Biochemist: A lone tryptophan sits on a strand of our target, the sulfur carrier subunit of bacterial molybdopterin synthase, within the site a nanobody is modelled to cover.

The target sequence is: MRVTVKLFATFRDGRFKVEEWDLPEESRLMDVLQPLNIKPKEVAICLVNGRNVNEQHVLKDGDTIALFPPVGGG

The starting nanobody is: EVQLVESGGGLVQAGGSLRLSCAASGFTISDNYMGWYRQAPGKQRVVVASIFPNGYTAYPDSVKGRFTISRDNAKNTVYLQMNSLKPEDTAVYYCAKGRGPSLSPAHWGQGTQVTVSS

Predicted complex (target, then binder):
């Protein structure tokens, strides 16, 4: 299945802004984070099609994923 | 020149095992997304195993626990170990290379037929 992965802020450093990925059917959001070496704790906001999800969320063909790290406050 | 050559397909009885090989040349497999795909007649080509540059592997639920992707970086070769084969696993199996870390396949092998009889 194909998904669109959008990275924001510091997640882009050494990576990309937007890519299309071909994932196995019934892949979870963790199957996006792991290849990127992003731990769930590092994600402040995770959106699938504009709605908040967690790392166990099951993805569907055509989904758009947006990942935001924490901003400010250190 | 990028080349991917699959081998190891054939006819096997249900419950049997096969090991597919994908010999790669023209690039380093450990720097790239590598995947195994299959296509049954009249259906779309779908991914059944993925291995990422960092070594993470992923599988659809339909083959999880039965299929294992691996690589031998010294031989520049990717493998698919298929166990507990079912008739629904019958398909042409393709090795694929992404463009660097990208999961979108950029190059394909010729395919190898796997036929699982009941």
């Amino acid at each position: 299945m194909r998904v669109t992965v959008k990275l924001f802020a510091t997640f882009r450093d050494g990576r990309f802004k937007v890519e299309e990925w071909d994932l196995p059917e019934e892949s979870r959001l963790m199957d996006v984070l792991q290849p990127l070496n992003i731990k769930p704790k590092e994600v402040a906001i995770c959106l699938v099609n504009g709605r908040n999800v967690n790392e166990q969320h099951v993805l569907k063909d055509g989904d758009t994923i947006a990942l935001f790290p924490p901003v400010g406050g250190g | 020149e990028v080349q991917l050559v699959e081998s190891g397909g054939g006819l096997v009885q249900a419950g049997g095992s096969l090991r597919l090989s994908c010999a790669a040349s023209g690039f380093t497999i450990s720097d790239n997304y590598m995947g195994w795909y299959r296509q049954a007649p009249g259906k779309q080509r779908v991914v059944v195993a993925s291995i990422f540059p960092n070594g993470y592997t992923a599988y659809p639920d339909s083959v999880k626990g039965r299929f294992t992707i691996s690589r031998d970086n010294a031989k520049n070769t990717v493998y698919l170990q298929m166990n507990s084969l079912k008739p629904e696993d019958t398909a042409v199996y393709y090795c694929a290379k992404g463009r660097g870390p990208s999961l979108s396949p950029a190059h394909w092998g010729q395919g190898t037929q796997v036929t699982v009889s009941s």

How do the two meet?

Structural biologist: Every structure and binding outcome here is a computer prediction, and none is measured. Numbering runs sequentially along each chain, without an antibody scheme.

The nanobody's CDR2 loop lays Phe52, Asn54 and Tyr56 against a target helix bearing Asp31, Gln34 and Pro35. In CDR3, Leu103 rests on that tryptophan, Trp21, and Ser104 reaches target Arg2. Framework residues meet target Asp22, Pro24 and Glu26. This design is the running best unless a mutant beats it.

Biochemist: With phenylalanine in place of Asn54, is the nanobody a stronger or a weaker binder?

Structural biologist: Far weaker, by prediction. Asn54 lies against target Pro35 and hydrogen-bonds to Asn37 and the Gln34 backbone. The mutant cannot be placed reliably, plausibly because a phenyl ring is bulkier and can form neither bond.

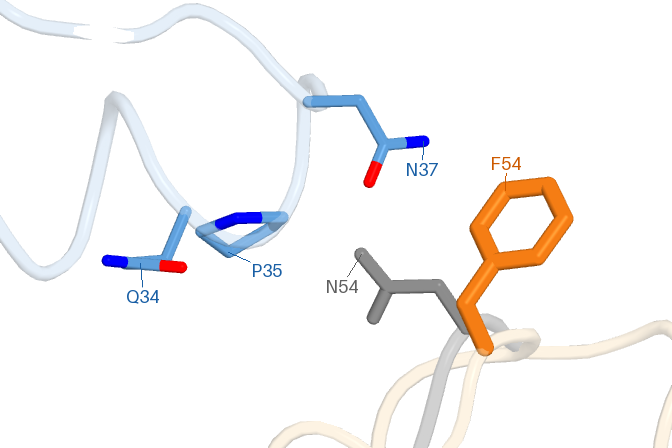
Phenylalanine (orange) in place of Asn54 (gray), overlaid on the earlier pose, with target Gln34, Pro35 and Asn37 in blue. Here and below, any dashes link polar atoms that lie close in one sampled model; only those that persist from model to model count as bonds in the text.

Biochemist: What happens to engagement with threonine in place of Ser50 and leucine in place of Phe52?

Structural biologist: It is predicted to fall sharply. In CDR2, Ser50 only grazes target Pro24, while Phe52 lies against Pro35. Aromatic rings pair well with proline, so losing one may hurt, but there is no dependable pose and neither mutation is isolated.

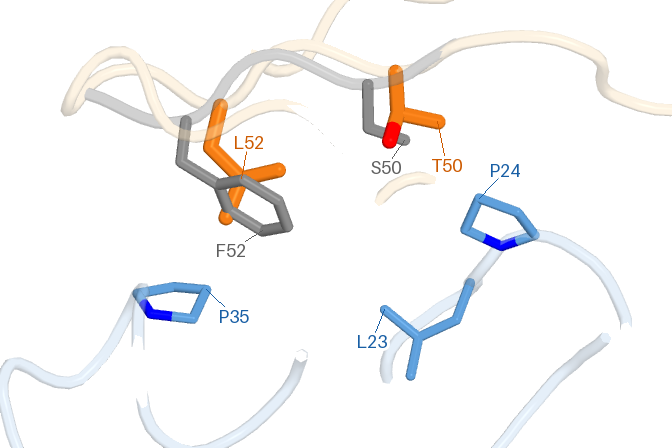
Threonine in place of Ser50 and leucine in place of Phe52, near target Leu23, Pro24 and Pro35.

Biochemist: Is binding worse with tyrosines in place of both Phe52 and Asn54?

Structural biologist: Yes, much worse in the prediction, with no settled arrangement. Both original residues touch target Pro35. Position 52 gains only a hydroxyl, whereas 54 again trades its small amide for a ring, a kind of change already disfavored on its own. This mutant cannot separate the two effects, though.

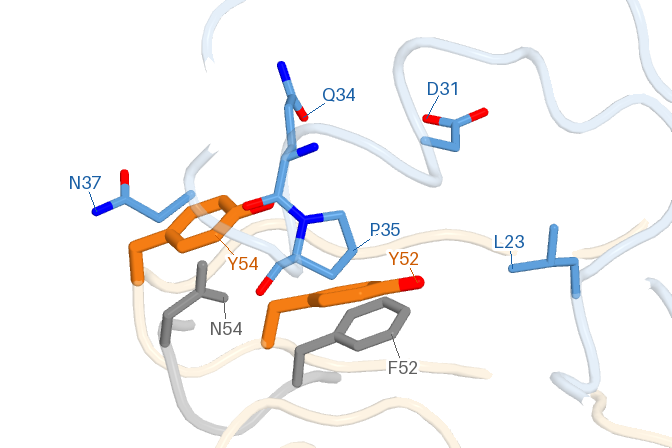
Tyrosines in place of Phe52 and Asn54, near target Asp31, Gln34, Pro35 and Asn37.

Biochemist: I wonder whether serine in place of Ala106 weakens binding.

Structural biologist: Yes, the modelled binding is weaker. Neither residue at this CDR3 position keeps a steady hold on the target, so the contacts do not explain the loss.

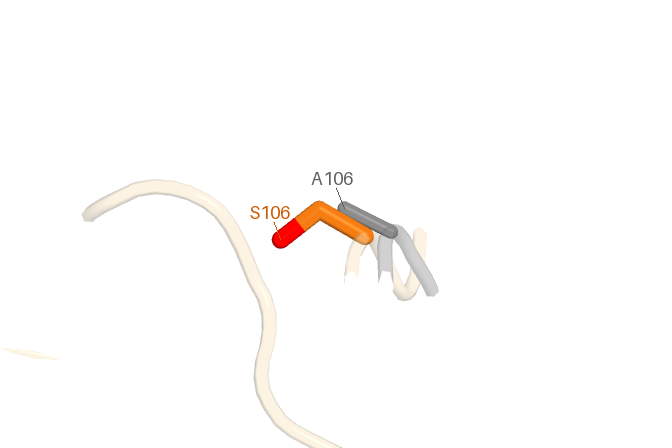
Serine in place of Ala106, with no target residue close enough to draw.

Biochemist: Methionine in place of Ser50 with proline in place of Tyr59: gain, loss or neutral?

Structural biologist: A large predicted loss. Both original CDR2 residues merely brush target Pro24, and the mutant's placement is uncertain. Methionine might crowd the interface, or proline, which restricts the backbone, might distort the nanobody.

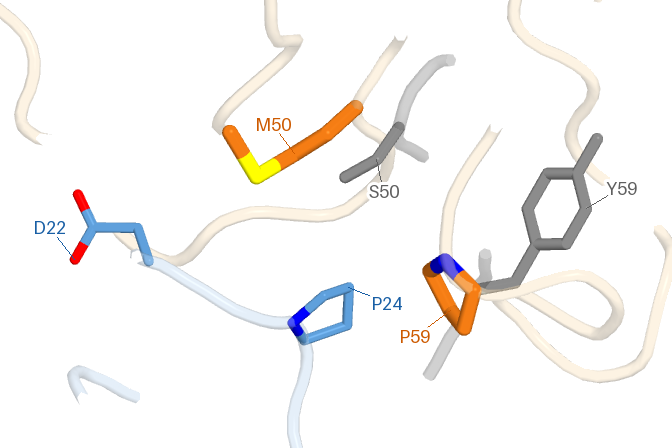
Methionine in place of Ser50 and proline in place of Tyr59, near target Asp22 and Pro24.

Biochemist: Does asparagine in place of Tyr59, alone, make a stronger or a weaker binder?

Structural biologist: A weaker one, as computed. Asparagine skims target Pro24 just as tyrosine does, so the contacts offer no reason. Perhaps the ring supports the nanobody's own structure.

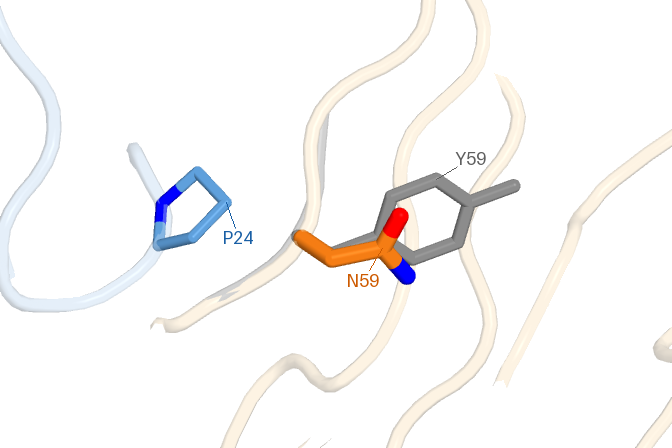
Asparagine in place of Tyr59, beside target Pro24.

Biochemist: What do you expect from histidine in place of Tyr56 plus leucine in place of Tyr59?

Structural biologist: Weaker predicted engagement. Tyr56 hydrogen-bonds to target Asp31 and lies across Asp31, Gln34 and Pro35. The shorter histidine may not do both jobs, but the new contacts are uncertain, and losing Tyr59 could contribute.

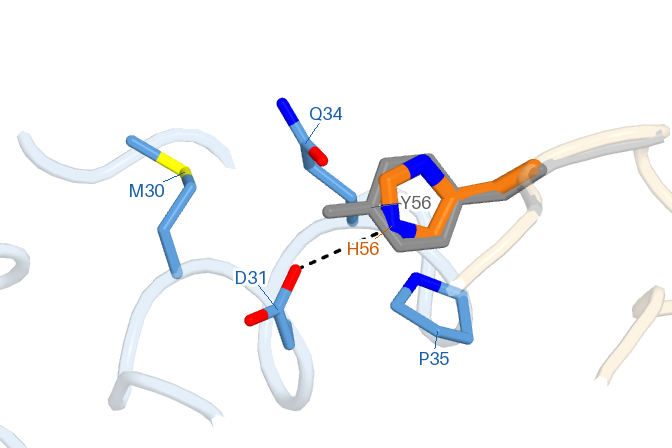
Histidine in place of Tyr56, near target Asp31, Gln34 and Pro35.

Biochemist: Is the mutant with tryptophans in place of both Ser50 and Phe52 worse than the running best?

Structural biologist: Yes, it is predicted to bind far worse, and no trustworthy pose emerges. Two bulky indoles may not fit where serine and phenylalanine face target Pro24 and Pro35, though their effects cannot be separated.

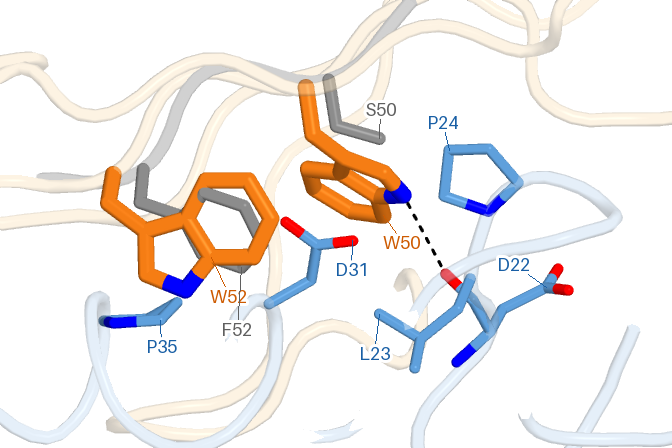
Tryptophans in place of Ser50 and Phe52, near target Pro24, Asp31 and Pro35.

Biochemist: Could you tell me whether arginine in place of Phe52 weakens binding?

Structural biologist: It does, greatly, in the prediction, and the nanobody finds no convincing place to sit. A flexible, charged side chain is probably a poor substitute for a flat ring against the nonpolar face of target Pro35. As a single mutation, it indicates that position 52 matters in its own right.

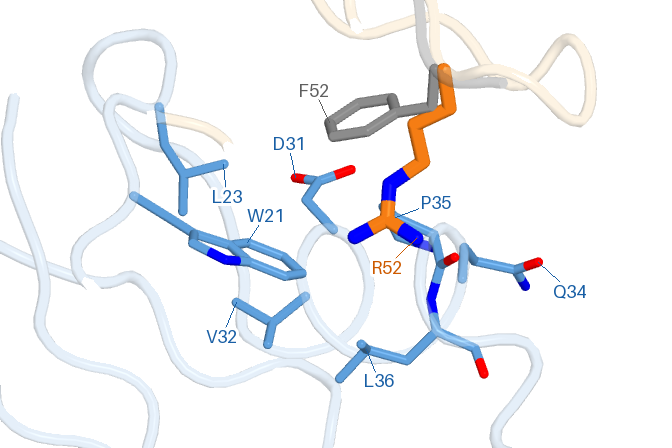
Arginine in place of Phe52, overlaid on the earlier pose, near target Trp21, Leu23, Asp31 and Pro35.

Biochemist: Histidine in place of Asn54 with lysine in place of Ser104: gain, loss or neutral?

Structural biologist: A large loss, as modelled, with no reliable placement. This removes both the amide that bonds to target Gln34 and Asn37 and the hydroxyl that bonds to target Arg2. Either loss could matter.

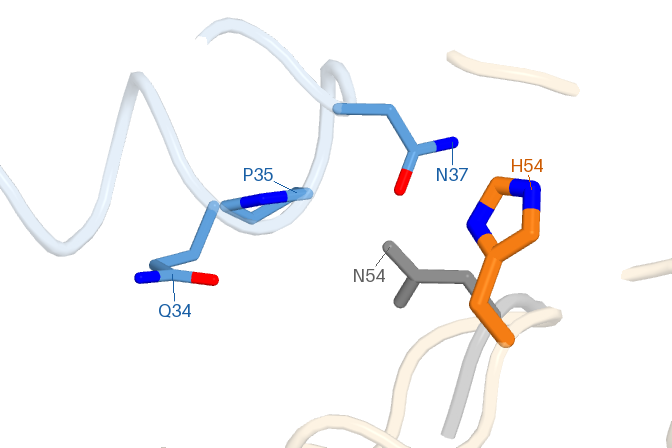
Histidine in place of Asn54, overlaid on the earlier pose, near target Gln34, Pro35 and Asn37.

Biochemist: With leucine in place of Asn54 and glutamine in place of Ser104, is the binder stronger or weaker?

Structural biologist: It is expected to be weaker. Leu54 hardly reaches target Pro35 and Asn37, while Gln104 leans on target Arg2 and Glu20 without serine's hydrogen bond. Leucine is close to asparagine in size, which hints that position 54 needs the polar amide, although both positions lose bonds.

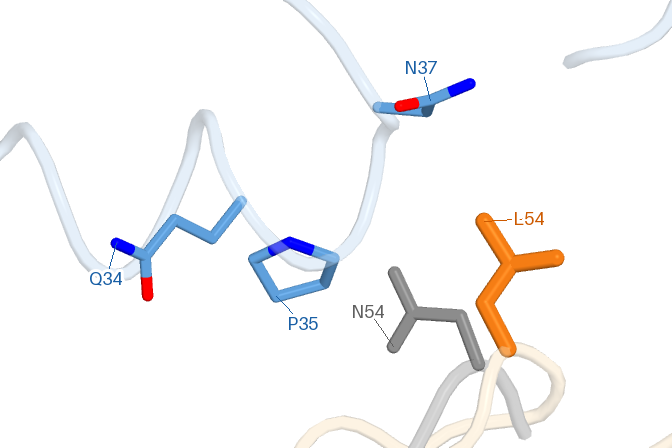
Leucine in place of Asn54, near target Gln34, Pro35 and Asn37.

Biochemist: Predict the effect of glutamate in place of Asn54 and phenylalanine in place of Leu103.

Structural biologist: Far weaker engagement is predicted. Leu103 touches target Trp21 and Leu23, but the pose is too uncertain to say what phenylalanine does. Glutamate's carboxylate cannot donate a hydrogen bond as asparagine can, which may be part of the trouble.

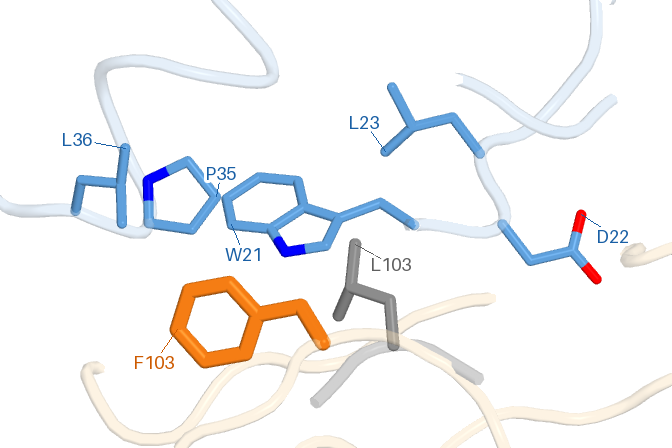
Phenylalanine in place of Leu103, near target Trp21, Leu23 and Pro35.

Biochemist: Is binding worse with arginine in place of Tyr56?

Structural biologist: Yes, much worse, as computed. Arginine could in principle pair with target Asp31, yet no dependable complex appears. Charge apparently cannot replace tyrosine's fit along the helix.

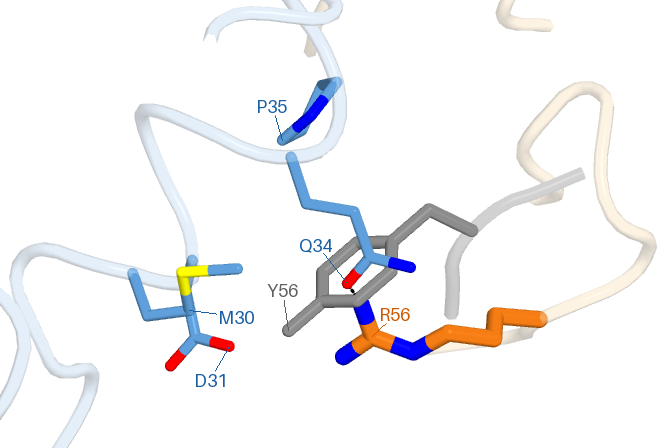
Arginine in place of Tyr56, near target Asp31, Gln34 and Pro35.

Biochemist: Might tyrosine in place of Phe52, with arginine in place of Ser104, make a weaker binder?

Structural biologist: A stronger one, in fact, by prediction, and both mutations enter the running best. Tyr52 keeps the ring against target Pro35. Arg104 exchanges serine's bond to target Arg2 for a salt bridge with Glu20, despite sitting near Arg2's like charge, while nanobody Tyr37 loses its packing against target Asp22. The salt bridge is a plausible cause, but neither mutation is tested alone.

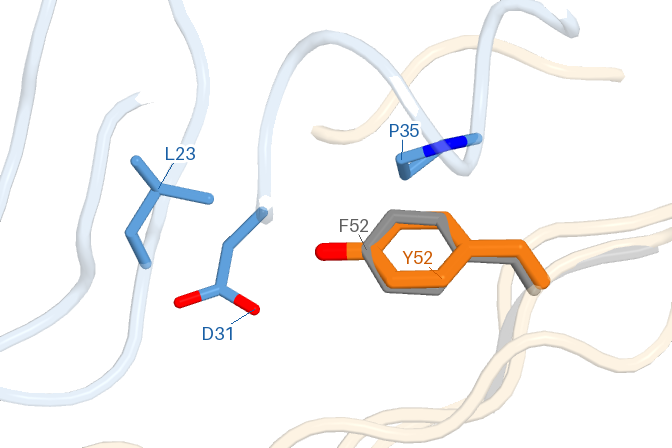
Tyrosine in place of Phe52, near target Leu23, Asp31 and Pro35.

Biochemist: On that background, how would you label tryptophan in place of Tyr56?

Structural biologist: A predicted loss. Tryptophan still covers target Gln34 and Pro35 but loses both the hydrogen bond and the packing with Asp31. That suggests tyrosine's hydroxyl matters alongside its ring.

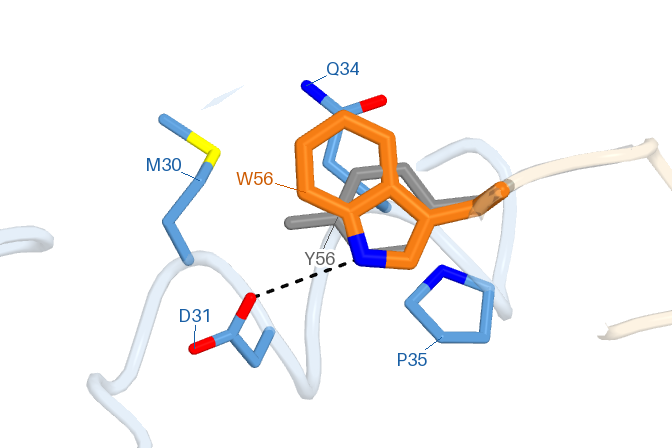
Tryptophan in place of Tyr56, near target Asp31, Gln34 and Pro35.

Biochemist: Does tyrosine in place of Leu103 give a stronger or a weaker binder?

Structural biologist: A stronger one, as modelled, and Tyr103 is kept. It retains contact with target Trp21 and adds a hydrogen bond between its backbone and that of Asp22. Nanobody Pro101 now rests on target Phe16 and Glu19, and Arg104 on target Arg2. The ring may seat CDR3 more snugly along the strand.

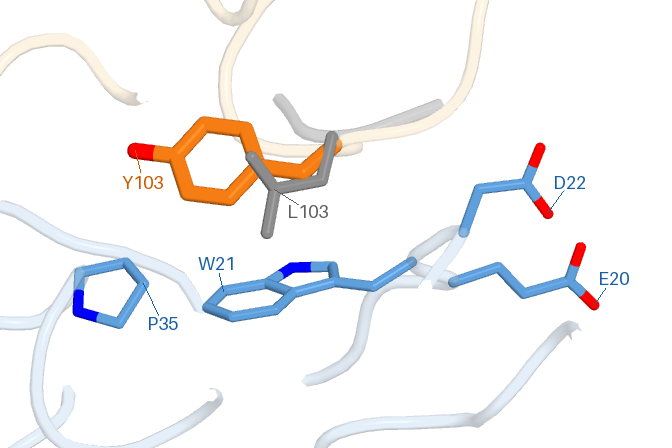
Tyrosine in place of Leu103, near target Glu20, Trp21, Asp22 and Pro35.

Biochemist: What follows for engagement from methionine in place of Ala58?

Structural biologist: It is predicted to weaken. This CDR2 alanine touches target Pro24, and methionine also reaches Leu23 and Asp31. However, nanobody Asp61 loses its packing against target Glu26, as does Pro101 against Phe16 and Glu19. Added bulk may shift the whole nanobody, costing more than it gains.

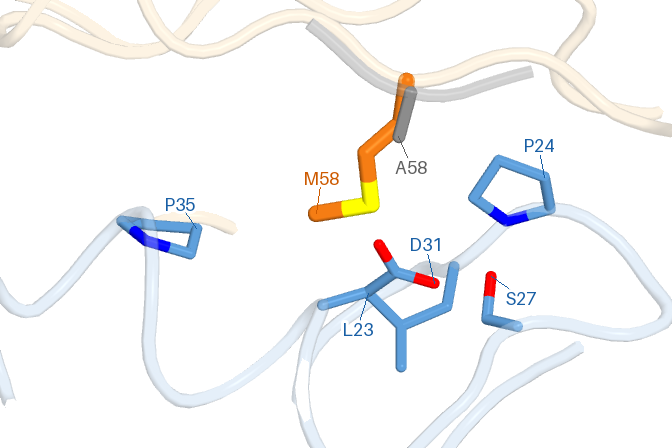
Methionine in place of Ala58, near target Leu23, Pro24 and Asp31.

Biochemist: Is the mutant with alanine in place of Pro105 worse at binding?

Structural biologist: No, it is predicted to be better, and becomes the running best. Proline at this CDR3 position rests against target Asp22, whereas alanine hydrogen-bonds to it through the backbone, probably using the amide hydrogen that proline lacks. Nanobody Val47 also gains contact with target Leu23, and Arg104 with Trp21.

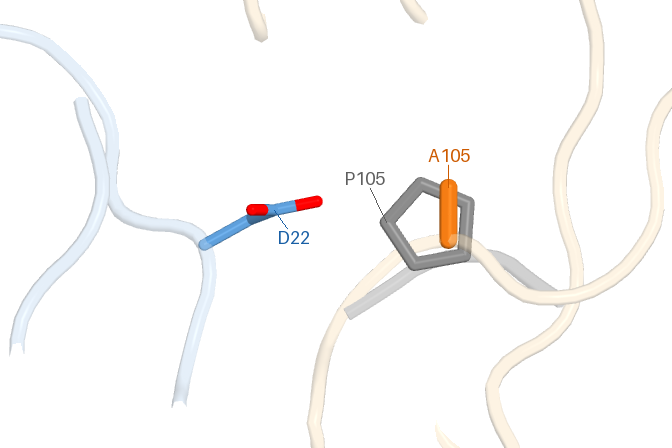
Alanine in place of Pro105, beside target Asp22.

Biochemist: I wonder whether arginine in place of Pro101 weakens binding.

Structural biologist: Predicted binding is about the same, so Pro101 stays. Both residues touch target Phe16 and make a backbone hydrogen bond to Trp21. Arginine adds bonds to the backbone of target Gly14 and Arg15, and nanobody Ser102 adds one to that of Glu20, but packing against Glu19 goes. That loss, or greater loop flexibility, may offset the new bonds.

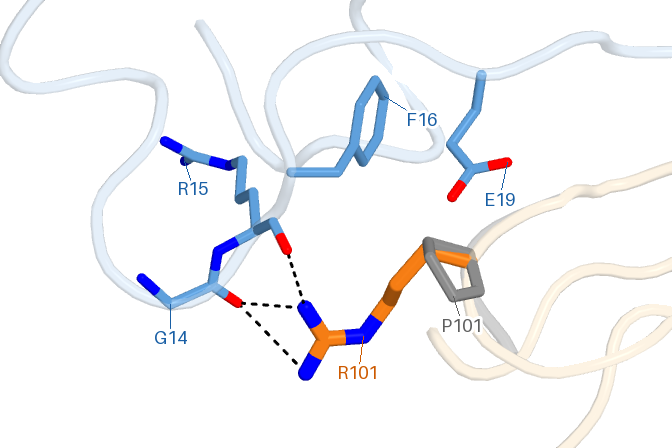
Arginine in place of Pro101, near target Gly14, Arg15, Phe16 and Glu19.

Biochemist: Which design is best overall?

Structural biologist: The one carrying Tyr52, Tyr103, Arg104 and Ala105. Its interface is confidently modelled, and its predicted binding is far better than at the start.

Its sequence is: EVQLVESGGGLVQAGGSLRLSCAASGFTISDNYMGWYRQAPGKQRVVVASIYPNGYTAYPDSVKGRFTISRDNAKNTVYLQMNSLKPEDTAVYYCAKGRGPSYRAAHWGQGTQVTVSS

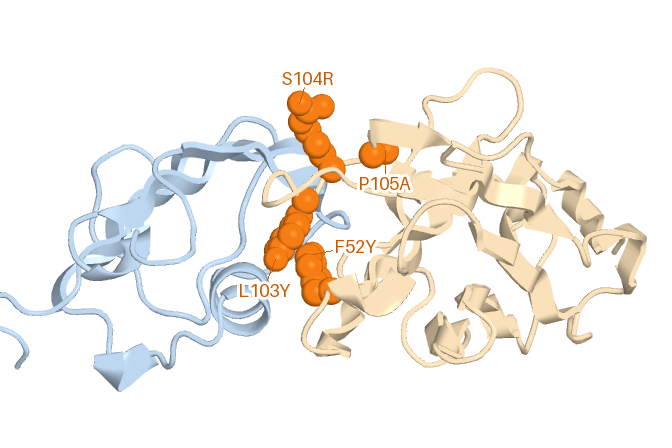
The final complex, with the target pale blue, the nanobody pale orange and the changed side chains as orange spheres.

Biochemist: What does this target want from a binder?

Structural biologist: At the target's helix, the predictions favor phenylalanine or tyrosine at nanobody position 52 against Pro35, asparagine at 54 bonding to Gln34 and Asn37, and tyrosine at 56 reaching Asp31. Along its strand, they favor tyrosine at 103 on Trp21 and alanine at 105 offering its backbone to Asp22. Arginine at 104, paired with target Glu20, is favored at least alongside Tyr52.

They disfavor replacing the nanobody's Asn54, Tyr56 or Tyr59, as well as arginine at 52, methionine's bulk at 58 and serine at 106. Enlarging Ser50 also looks risky, though it is only tried with other mutations. Extra contacts seem to help most when the rest of the interface stays seated.